Ranking nanobody variants against Thermus thermophilus CutA

How does a binder hold a surface that mixes charged side chains, small nonpolar patches and exposed backbone? Polar groups give up water when they are covered and need partners in return, while nonpolar groups need a close fit. This site on the divalent-cation tolerance protein CutA from Thermus thermophilus poses both problems across its helices, loops and strands.

Target sequence: MEEVVLITVPSEEVARTIAKALVEERLAACVNIVPGLTSIYRWQGEVVEDQELLLLVKTTTHAFPKLKERVKALHPYTVPEIVALPIAEGNREYLDWLRENTG

Starting nanobody (VHH) sequence: QVQLVESGGGMVQPGGSLRLSCAASGFTGDNYHDSWVRRAPGKGPEWVSYIIEKAGLILYADSVKGRFTISRDNAKNTLYLQMNSLKPEDTALYYCARRDDDDLDLDYWGQGTQVTVSS

The predicted pose of the binder on its target:
Amino acid sequence: MEEVVLITVPSEEVARTIAKALVEERLAACVNIVPGLTSIYRWQGEVVEDQELLLLVKTTTHAFPKLKERVKALHPYTVPEIVALPIAEGNREYLDWLRENTG
Amino acid sequence: QVQLVESGGGMVQPGGSLRLSCAASGFTGDNYHDSWVRRAPGKGPEWVSYIIEKAGLILYADSVKGRFTISRDNAKNTLYLQMNSLKPEDTALYYCARRDDDDLDLDYWGQGTQVTVSS
């Protein structure tokens, strides 16, 4: 099953390092790097705000366990945000390409 | 017991420089992921820089790239952060943090060293 995995990263350099590793190692077919993410969250009783980037990772359910471990090994956060969403529908030719380039 | 101790903080004028040190002791592993993280009032923890010793990987936050340099002296078990062209927004409590490559879910933190950049 095809998935989009959401990963939050603290800088462009981290984003590029992770994205390149995932594609080169065929753990993802494609990664979009989206700058300009504002993260608002509760930290130790306070609401705080940070600037980050979002990775949109195109992959498969089969690749996800290794993808997760690889991201954890590269990510500077101890508990990085790594969330998988199933692709319910898509352009068939694109989804075929995604599977052919993952694994 | 394992311990990380930061030092080298202080007050400095804008445009100035400081070098922070993080002395590590009691660690028995051979591959570590080391970070500098800072916290300013009203903000969450901001990752500043990251080094994976054996991989030769060094990464920086966009806000400090080109001004700060992370390095490590393995003979002294000490992590450094050279901070140049300091700005008032760099004012924060700076921590070093360490993870063992064999257990990335567990990290160790020092007590922090204060950096204050003001006229």
């Amino acid at each position: 099953m095809e998935e989009v995995v959401l990963i939050t990263v603290p800088s462009e350099e981290v984003a590029r390092t992770i994205a390149k590793a995932l594609v080169e190692e065929r753990l993802a077919a494609c990664v979009n790097i989206v700058p300009g993410l504002t993260s608002i969250y509760r930290w130790q009783g306070e609401v705080v705000e940070d600037q980050e980037l979002l990775l949109l990772v195109k992959t498969t359910t089969h690749a996800f366990p290794k993808l997760k471990e690889r991201v954890k090994a590269l990510h500077p956060y101890t508990v990085p945000e790594i969330v998988a969403l199933p692709i319910a529908e898509g352009n068939r030719e694109y989804l075929d390409w995604l599977r052919e380039n993952t694994g | 017991q394992v311990q990380l101790v930061e030092s080298g903080g202080g007050m400095v004028q804008p445009g100035g420089s400081l070098r922070l040190s993080c002395a590590a002791s009691g660690f028995t592993g051979d591959n570590y992921h080391d970070s500098w993280v800072r916290r300013a009032p009203g903000k969450g923890p901001e990752w500043v820089s990251y080094i994976i010793e054996k991989a030769g990987l060094i990464l920086y936050a966009d806000s400090v790239k080109g001004r700060f340099t992370i390095s490590r002296d393995n003979a002294k078990n000490t992590l450094y952060l050279q901070m140049n062209s300091l700005k008032p927004e760099d004012t924060a409590l700076y921590y070093c943090a360490r993870r063992d490559d064999d257990d990335l879910d567990l990290d160790y933190w020092g007590q922090g060293t204060q950096v204050t950049v003001s006229s």

Residues are numbered sequentially along each chain, not by an antibody scheme. At the start, the binder's CDR3 loop faces the target from K72 to T78. CDR2 and the nearby framework cover target P10, S11, E13, V14, T17, H75 and P76, while binder R39 and P45 rest against target W43.

Every gain, loss and tie described here, like every structure, is a computational estimate rather than a measurement. Each candidate makes one mutation in the parent sequence, the best binder design up to that point.

1. Would Y50->V, in CDR2, strengthen the binder's grip on the target? Result: No, predicted binding stays roughly where it was. Binder Y50 lies against target H75 and P76 and hydrogen-bonds to the H75 backbone, whereas valine makes no lasting contact. New contacts elsewhere may compensate: binder H33 bonds to the backbone of target A73, binder I52 meets target L74, and binder L104 meets target K72. The parent sequence keeps Y50.

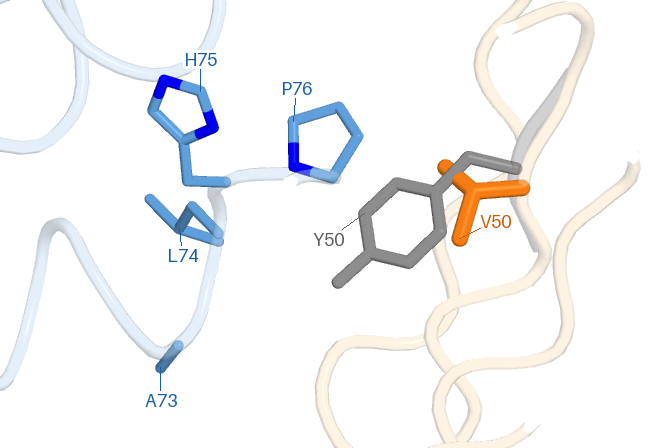
Y50->V near target A73, L74, H75 and P76, with the old side chain in gray, the new one in orange and target residues in blue. Each close-up shows one of several predicted models, with close polar atoms joined by dashes; a bond that most other predictions lack is treated as absent in the text.

2. How should the CDR3 variant L104->P rank against the parent sequence? Result: Below it in predicted binding. Binder L104 rests on target A73, but with proline the binder cannot be placed reliably. Proline restricts the backbone and removes an amide hydrogen, so it may distort the loop as well as give up the leucine's contact. L104 stays.

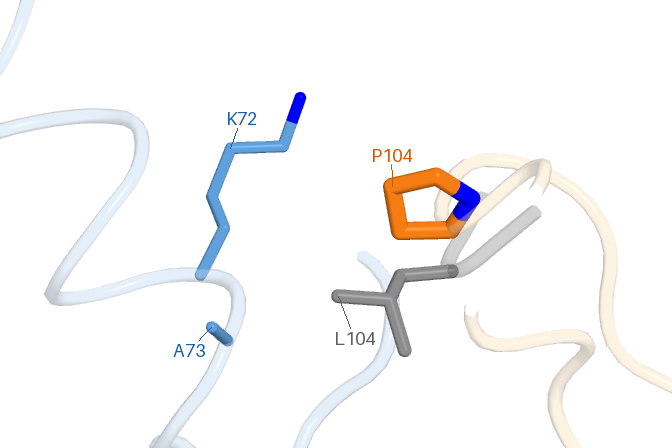
L104->P beside target K72 and A73.

3. What effect does L106->I, in CDR3, have on affinity for the target? Result: Predicted affinity decreases. Binder L106 only grazes target T78, and isoleucine has no consistent contact. Elsewhere, binder R39 loses target W43 and binder L104 loses target A73. Isoleucine branches closer to the backbone than leucine, which could shift the loop and so act indirectly. The mutation is dropped.

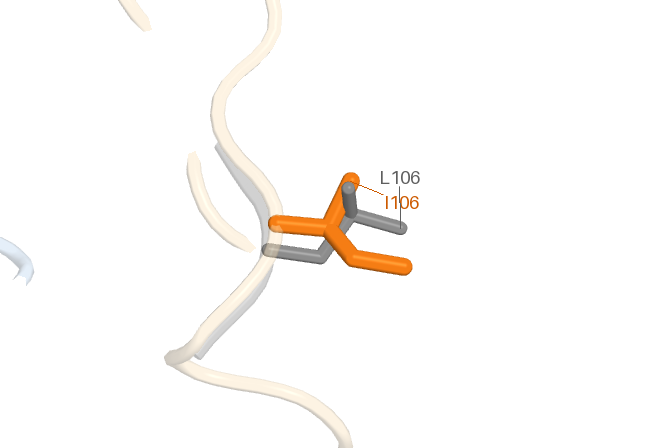
L106->I, with no target residue close enough to be drawn.

4. Would R99->K, in CDR3, tighten the hold on the target? Result: No, it weakens the predicted grip. Binder R99 hydrogen-bonds to the backbone of target H75 and Y77 and lies against T78. The lysine variant yields no dependable bound structure. Since both residues are positive, charge alone seems insufficient: arginine's flat guanidinium group can span backbone carbonyls that lysine's compact amine may be unable to bridge. R99 is retained.

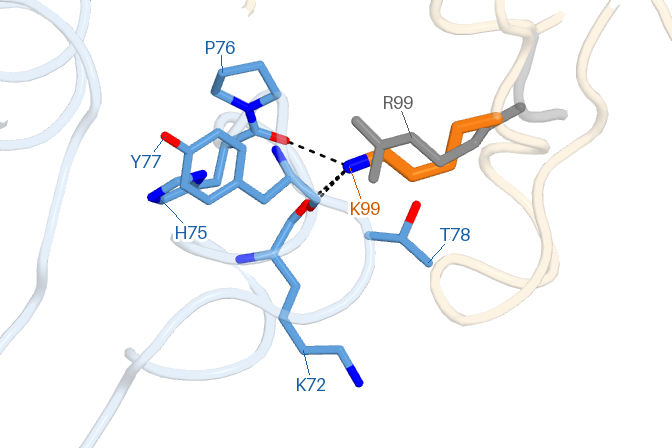
R99->K with target K72, H75, P76, Y77 and T78.

5. Where does the CDR3 variant D100->S rank relative to the parent sequence? Result: Level with it in predicted binding. Neither aspartate nor serine touches the target steadily, which probably explains the tolerance. Target S11 trades its contacts with binder Y60 and D62 for one with binder W47, and binder L104 leaves target A73, with no evident net effect. The parent sequence is unchanged.

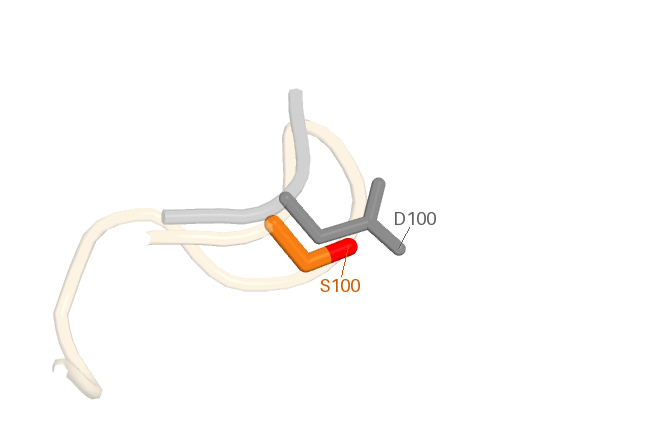
D100->S, with no target residue near enough to show.

6. How does D107->F, in CDR3, affect affinity? Result: Predicted affinity decreases sharply. Binder D107 sits against target T78 and hydrogen-bonds to it. With phenylalanine, the arrangement of the complex is uncertain. A plausible reading is that the ring takes away a good partner for the threonine and adds bulk that is hard to accommodate. The mutation is discarded.

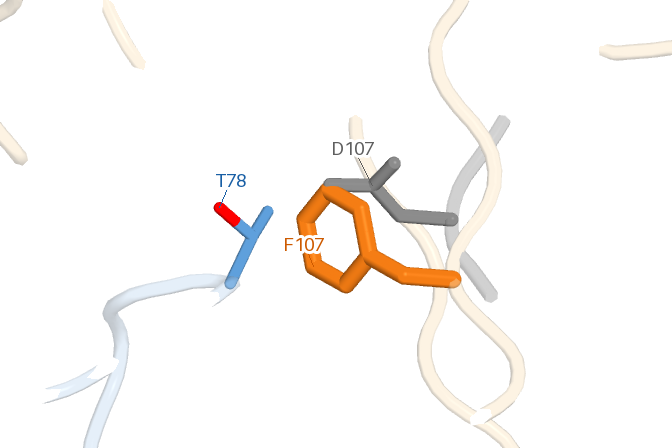
D107->F next to target T78.

7. Would I58->Y, in CDR2, strengthen binding? Result: No, modelled binding remains about the same. Both side chains only brush target E13, so the larger ring appears to find little to engage. Binder W47 gains target S11, binder I52 gains target L74, and binder L104 moves from target A73 to K72, but these shifts bring no clear advantage. I58 remains.

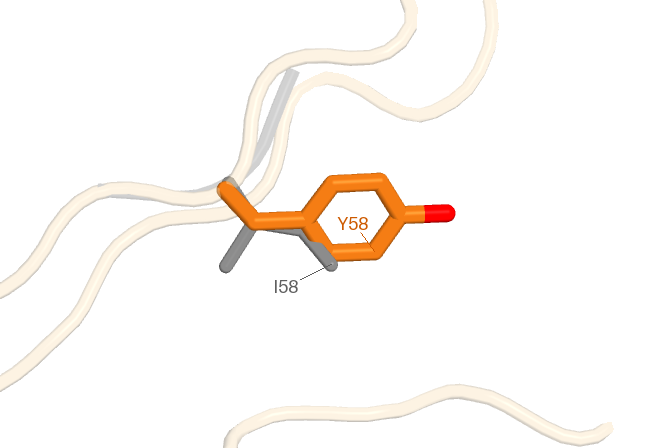
I58->Y, with no target residue within drawing range.

8. How should the CDR2 variant L59->Y be ranked against the parent sequence? Result: Far below it in predicted binding. Binder L59 fits against E13 and V14 on a target helix, and the tyrosine variant has no trustworthy docked arrangement. Leucine suits the valine and the carbon stem of the glutamate, whereas tyrosine's long, rigid side chain may be too large for this spot. L59 is kept.

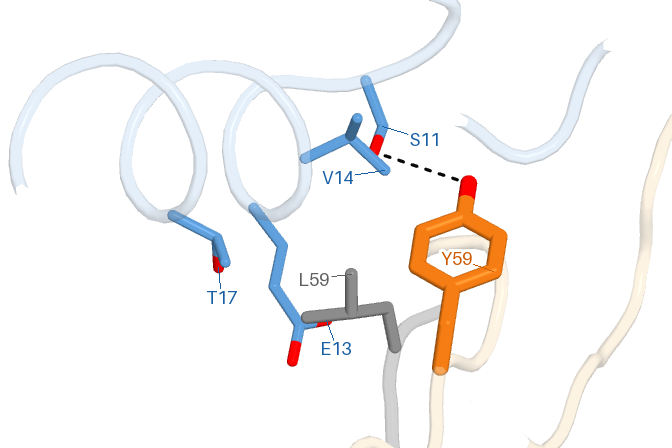
L59->Y with target S11, E13, V14 and T17.

9. What does L106->N, in CDR3, do to affinity? Result: There is no discernible effect on predicted affinity. Asparagine, like leucine, just skims target T78, so a nonpolar side chain seems unnecessary here. Both branch one carbon farther from the backbone than isoleucine does, suggesting that shape matters more than polarity at this position. The parent sequence keeps L106.

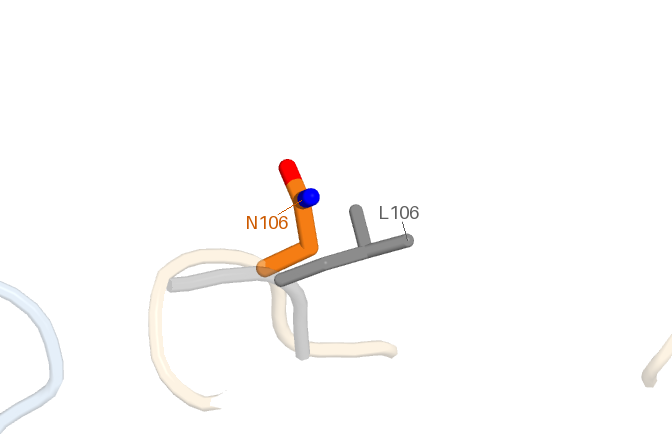
L106->N, with no target residue close enough to appear.

10. Would D105->E, in CDR3, improve the grip? Result: No, predicted binding is essentially unchanged. Binder D105 forms a salt bridge with target K72, and glutamate preserves it while also leaning on the lysine. Binder L59 gains target T17, while binder Y60 and D62 lose target S11. The flexible lysine can apparently pair with an acid of either length. D105 stays.

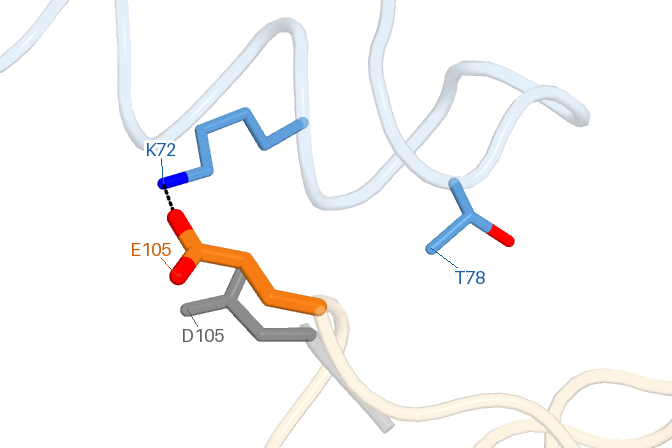
D105->E with target K72 and T78.

11. Where should the CDR3 variant R99->L stand against the parent sequence? Result: Far below it in computed binding. Leucine's side chain cannot donate the hydrogen bonds that binder R99 gives to the backbone of target H75 and Y77, and no reliable complex emerges. The penalty exceeds that of lysine, perhaps because lysine at least retains a charge and a donor group. R99 again remains.

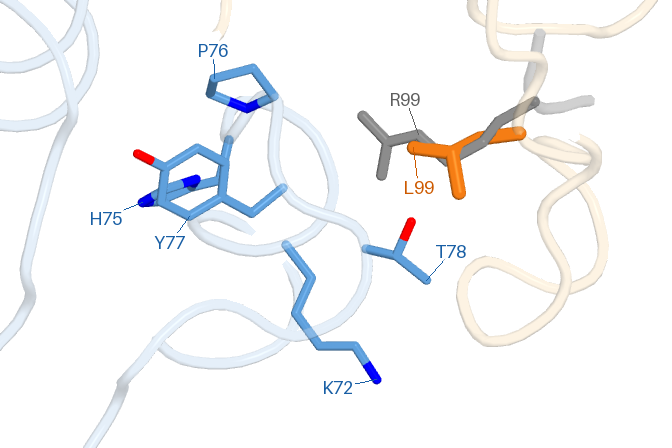
R99->L alongside target K72, H75, P76, Y77 and T78.

12. What is the effect of D107->Y, in CDR3, on affinity? Result: Predicted affinity falls steeply. The parent sequence has binder D107 hydrogen-bonded to target T78, while this variant cannot be positioned with confidence. Tyrosine offers a hydroxyl yet suffers a large loss as phenylalanine does, which points to aromatic bulk, the missing carboxylate or both. The mutation is rejected.

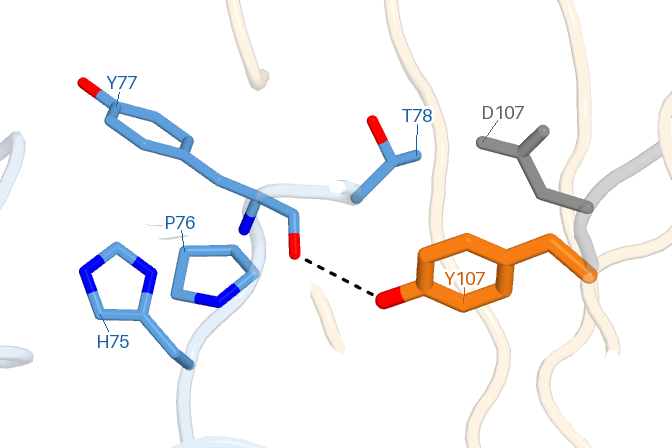
D107->Y near target H75, P76, Y77 and T78.

13. Would D107->E, in CDR3, strengthen the binder's hold? Result: Yes, it strengthens predicted binding. Like aspartate, glutamate touches target T78 and hydrogen-bonds to it, so the contacts alone do not explain the gain. Its extra methylene may let the carboxylate reach the threonine with less strain. E107 enters the parent sequence.

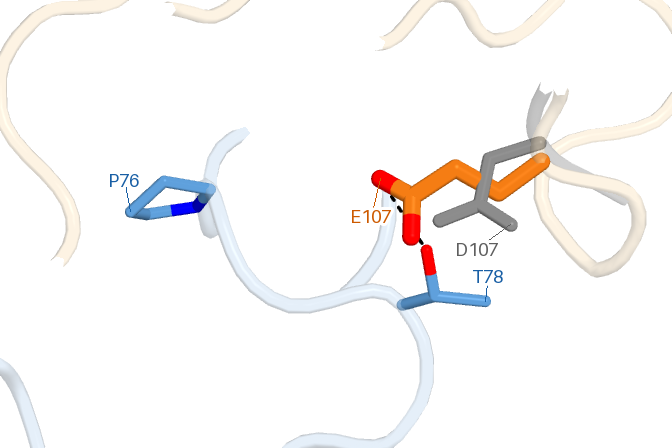
D107->E beside target P76 and T78.

14. How should the CDR3 variant D101->L rank against this parent sequence? Result: Above it in predicted binding. Binder D101 has no stable target contact, whereas leucine settles on target A73, plausibly shielding its methyl group from water. Nearby, binder Y50 moves its backbone hydrogen bond from target H75 to L74 and rests against that leucine, while binder H33 leaves target A73 and bonds to the H75 backbone. Binder R39 loses a salt bridge with target E46. The gain may reflect both the new nonpolar contact and the rearrangement. L101 is carried forward with E107.

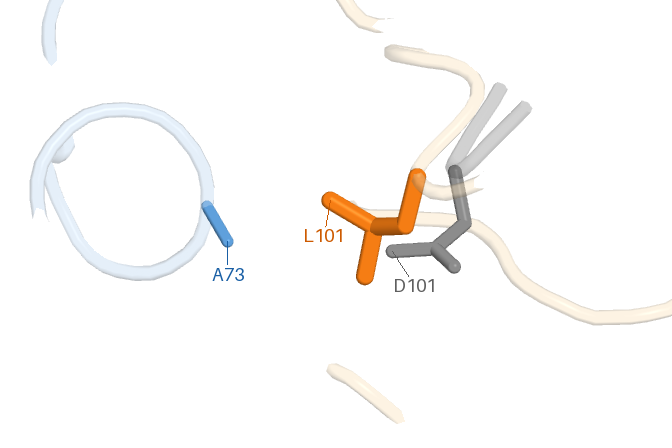
D101->L next to target A73.

15. What effect does L57->I, in CDR2, have on affinity? Result: Computed affinity shows no discernible change. Binder L57 lies on target T17, while isoleucine only grazes target L74. The backbone of binder Y60 gains a hydrogen bond to target E13, which might offset the lost packing. L57 is retained.

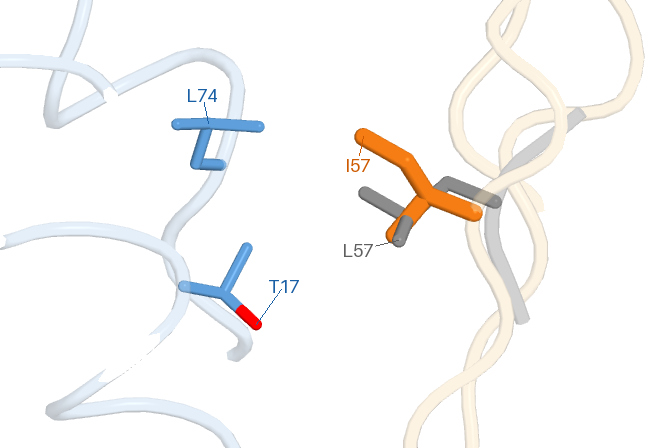
L57->I with target T17 and L74.

16. Would L59->H, in CDR2, tighten the grip? Result: No, predicted binding stays about where it was. Binder L59 now touches target E13, V14 and T17. Histidine keeps the E13 and V14 contacts and hydrogen-bonds to T17, so its ring seems to fit where the larger tyrosine does not. Binder H33 gains target P76, but binder Y50 loses its packing against target L74, and binder D62 approaches the like-charged target E13. These changes may cancel. L59 stays.

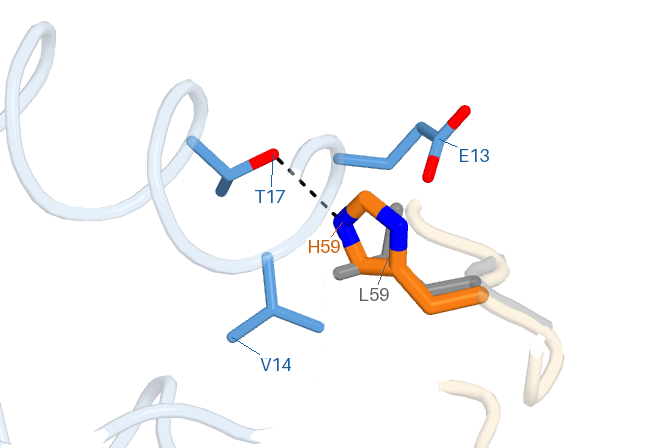
L59->H beside target E13, V14 and T17.

17. Where does the CDR2 variant A55->E rank against the parent sequence? Result: Above it in modelled binding. Binder A55 makes no persistent contact, but glutamate forms a salt bridge with R70 on a target helix. Its length and complementary charge are the likely source of the gain. Binder H33 also moves its hydrogen bond from the backbone of target H75 to that of A73. E55 joins the parent sequence.

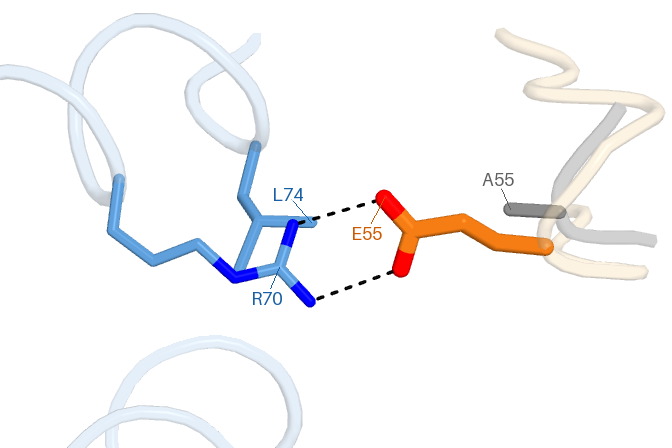
A55->E with target R70 and L74.

18. How does H33->L, in CDR1, affect affinity? Result: Predicted affinity is not discernibly altered. Binder H33 hydrogen-bonds to the backbone of target A73, whereas leucine lightly brushes target A73, L74 and H75. Binder I52 gains contact with target L74. The hydrogen bond may contribute little, or the new packing may make up for it. H33 is kept.

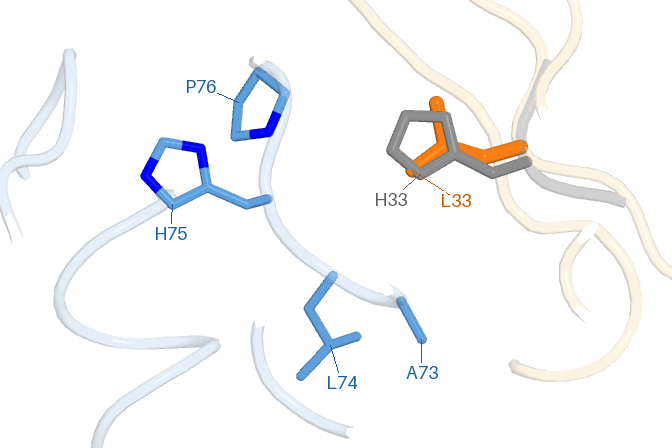
H33->L near target A73, L74, H75 and P76.

The best design in the series carries A55->E + D101->L + D107->E. It ranks far above the start in predicted binding, and its interface is modelled with confidence.

Final sequence: QVQLVESGGGMVQPGGSLRLSCAASGFTGDNYHDSWVRRAPGKGPEWVSYIIEKEGLILYADSVKGRFTISRDNAKNTLYLQMNSLKPEDTALYYCARRDLDDLDLEYWGQGTQVTVSS

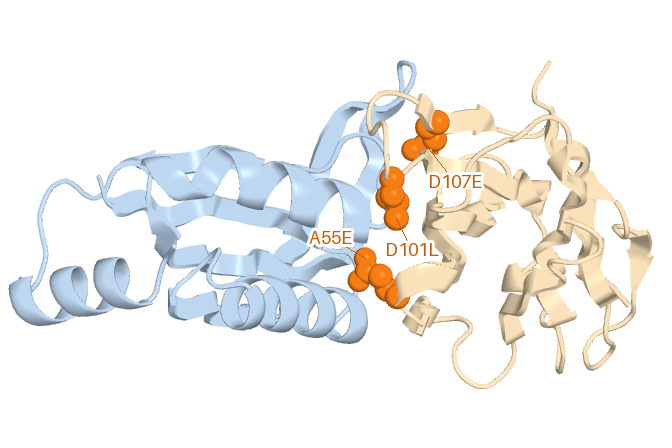
The whole final complex, with the target in pale blue, the binder in pale orange and side chains that differ from the start as orange spheres.

What does this target want from a binder? The predictions favor a CDR3 that satisfies the polar groups from target K72 to T78. Arginine is preferred at binder position 99, where in the final design it bonds to the backbone of target K72, H75, P76 and Y77. Binder position 107 favors an acid facing target T78, with glutamate ahead of aspartate. Along the adjoining helix, the predictions favor binder L101 over target A73 and binder E55 opposite target R70.

On the other helix, binder position 59 accepts a medium-sized side chain, leucine or histidine, against target E13, V14 and T17. The framework also contributes contacts, with binder W47 on target P10, V14 and P76, binder P45 on target W43 and binder K65 paired with target E13, although no candidate tests them.

The predictions argue against lysine or leucine at binder position 99, phenylalanine or tyrosine at 107, and tyrosine at 59. They also disfavor proline at 104 and isoleucine at 106, which may disturb the shape of the loop that presents the binder's key side chains.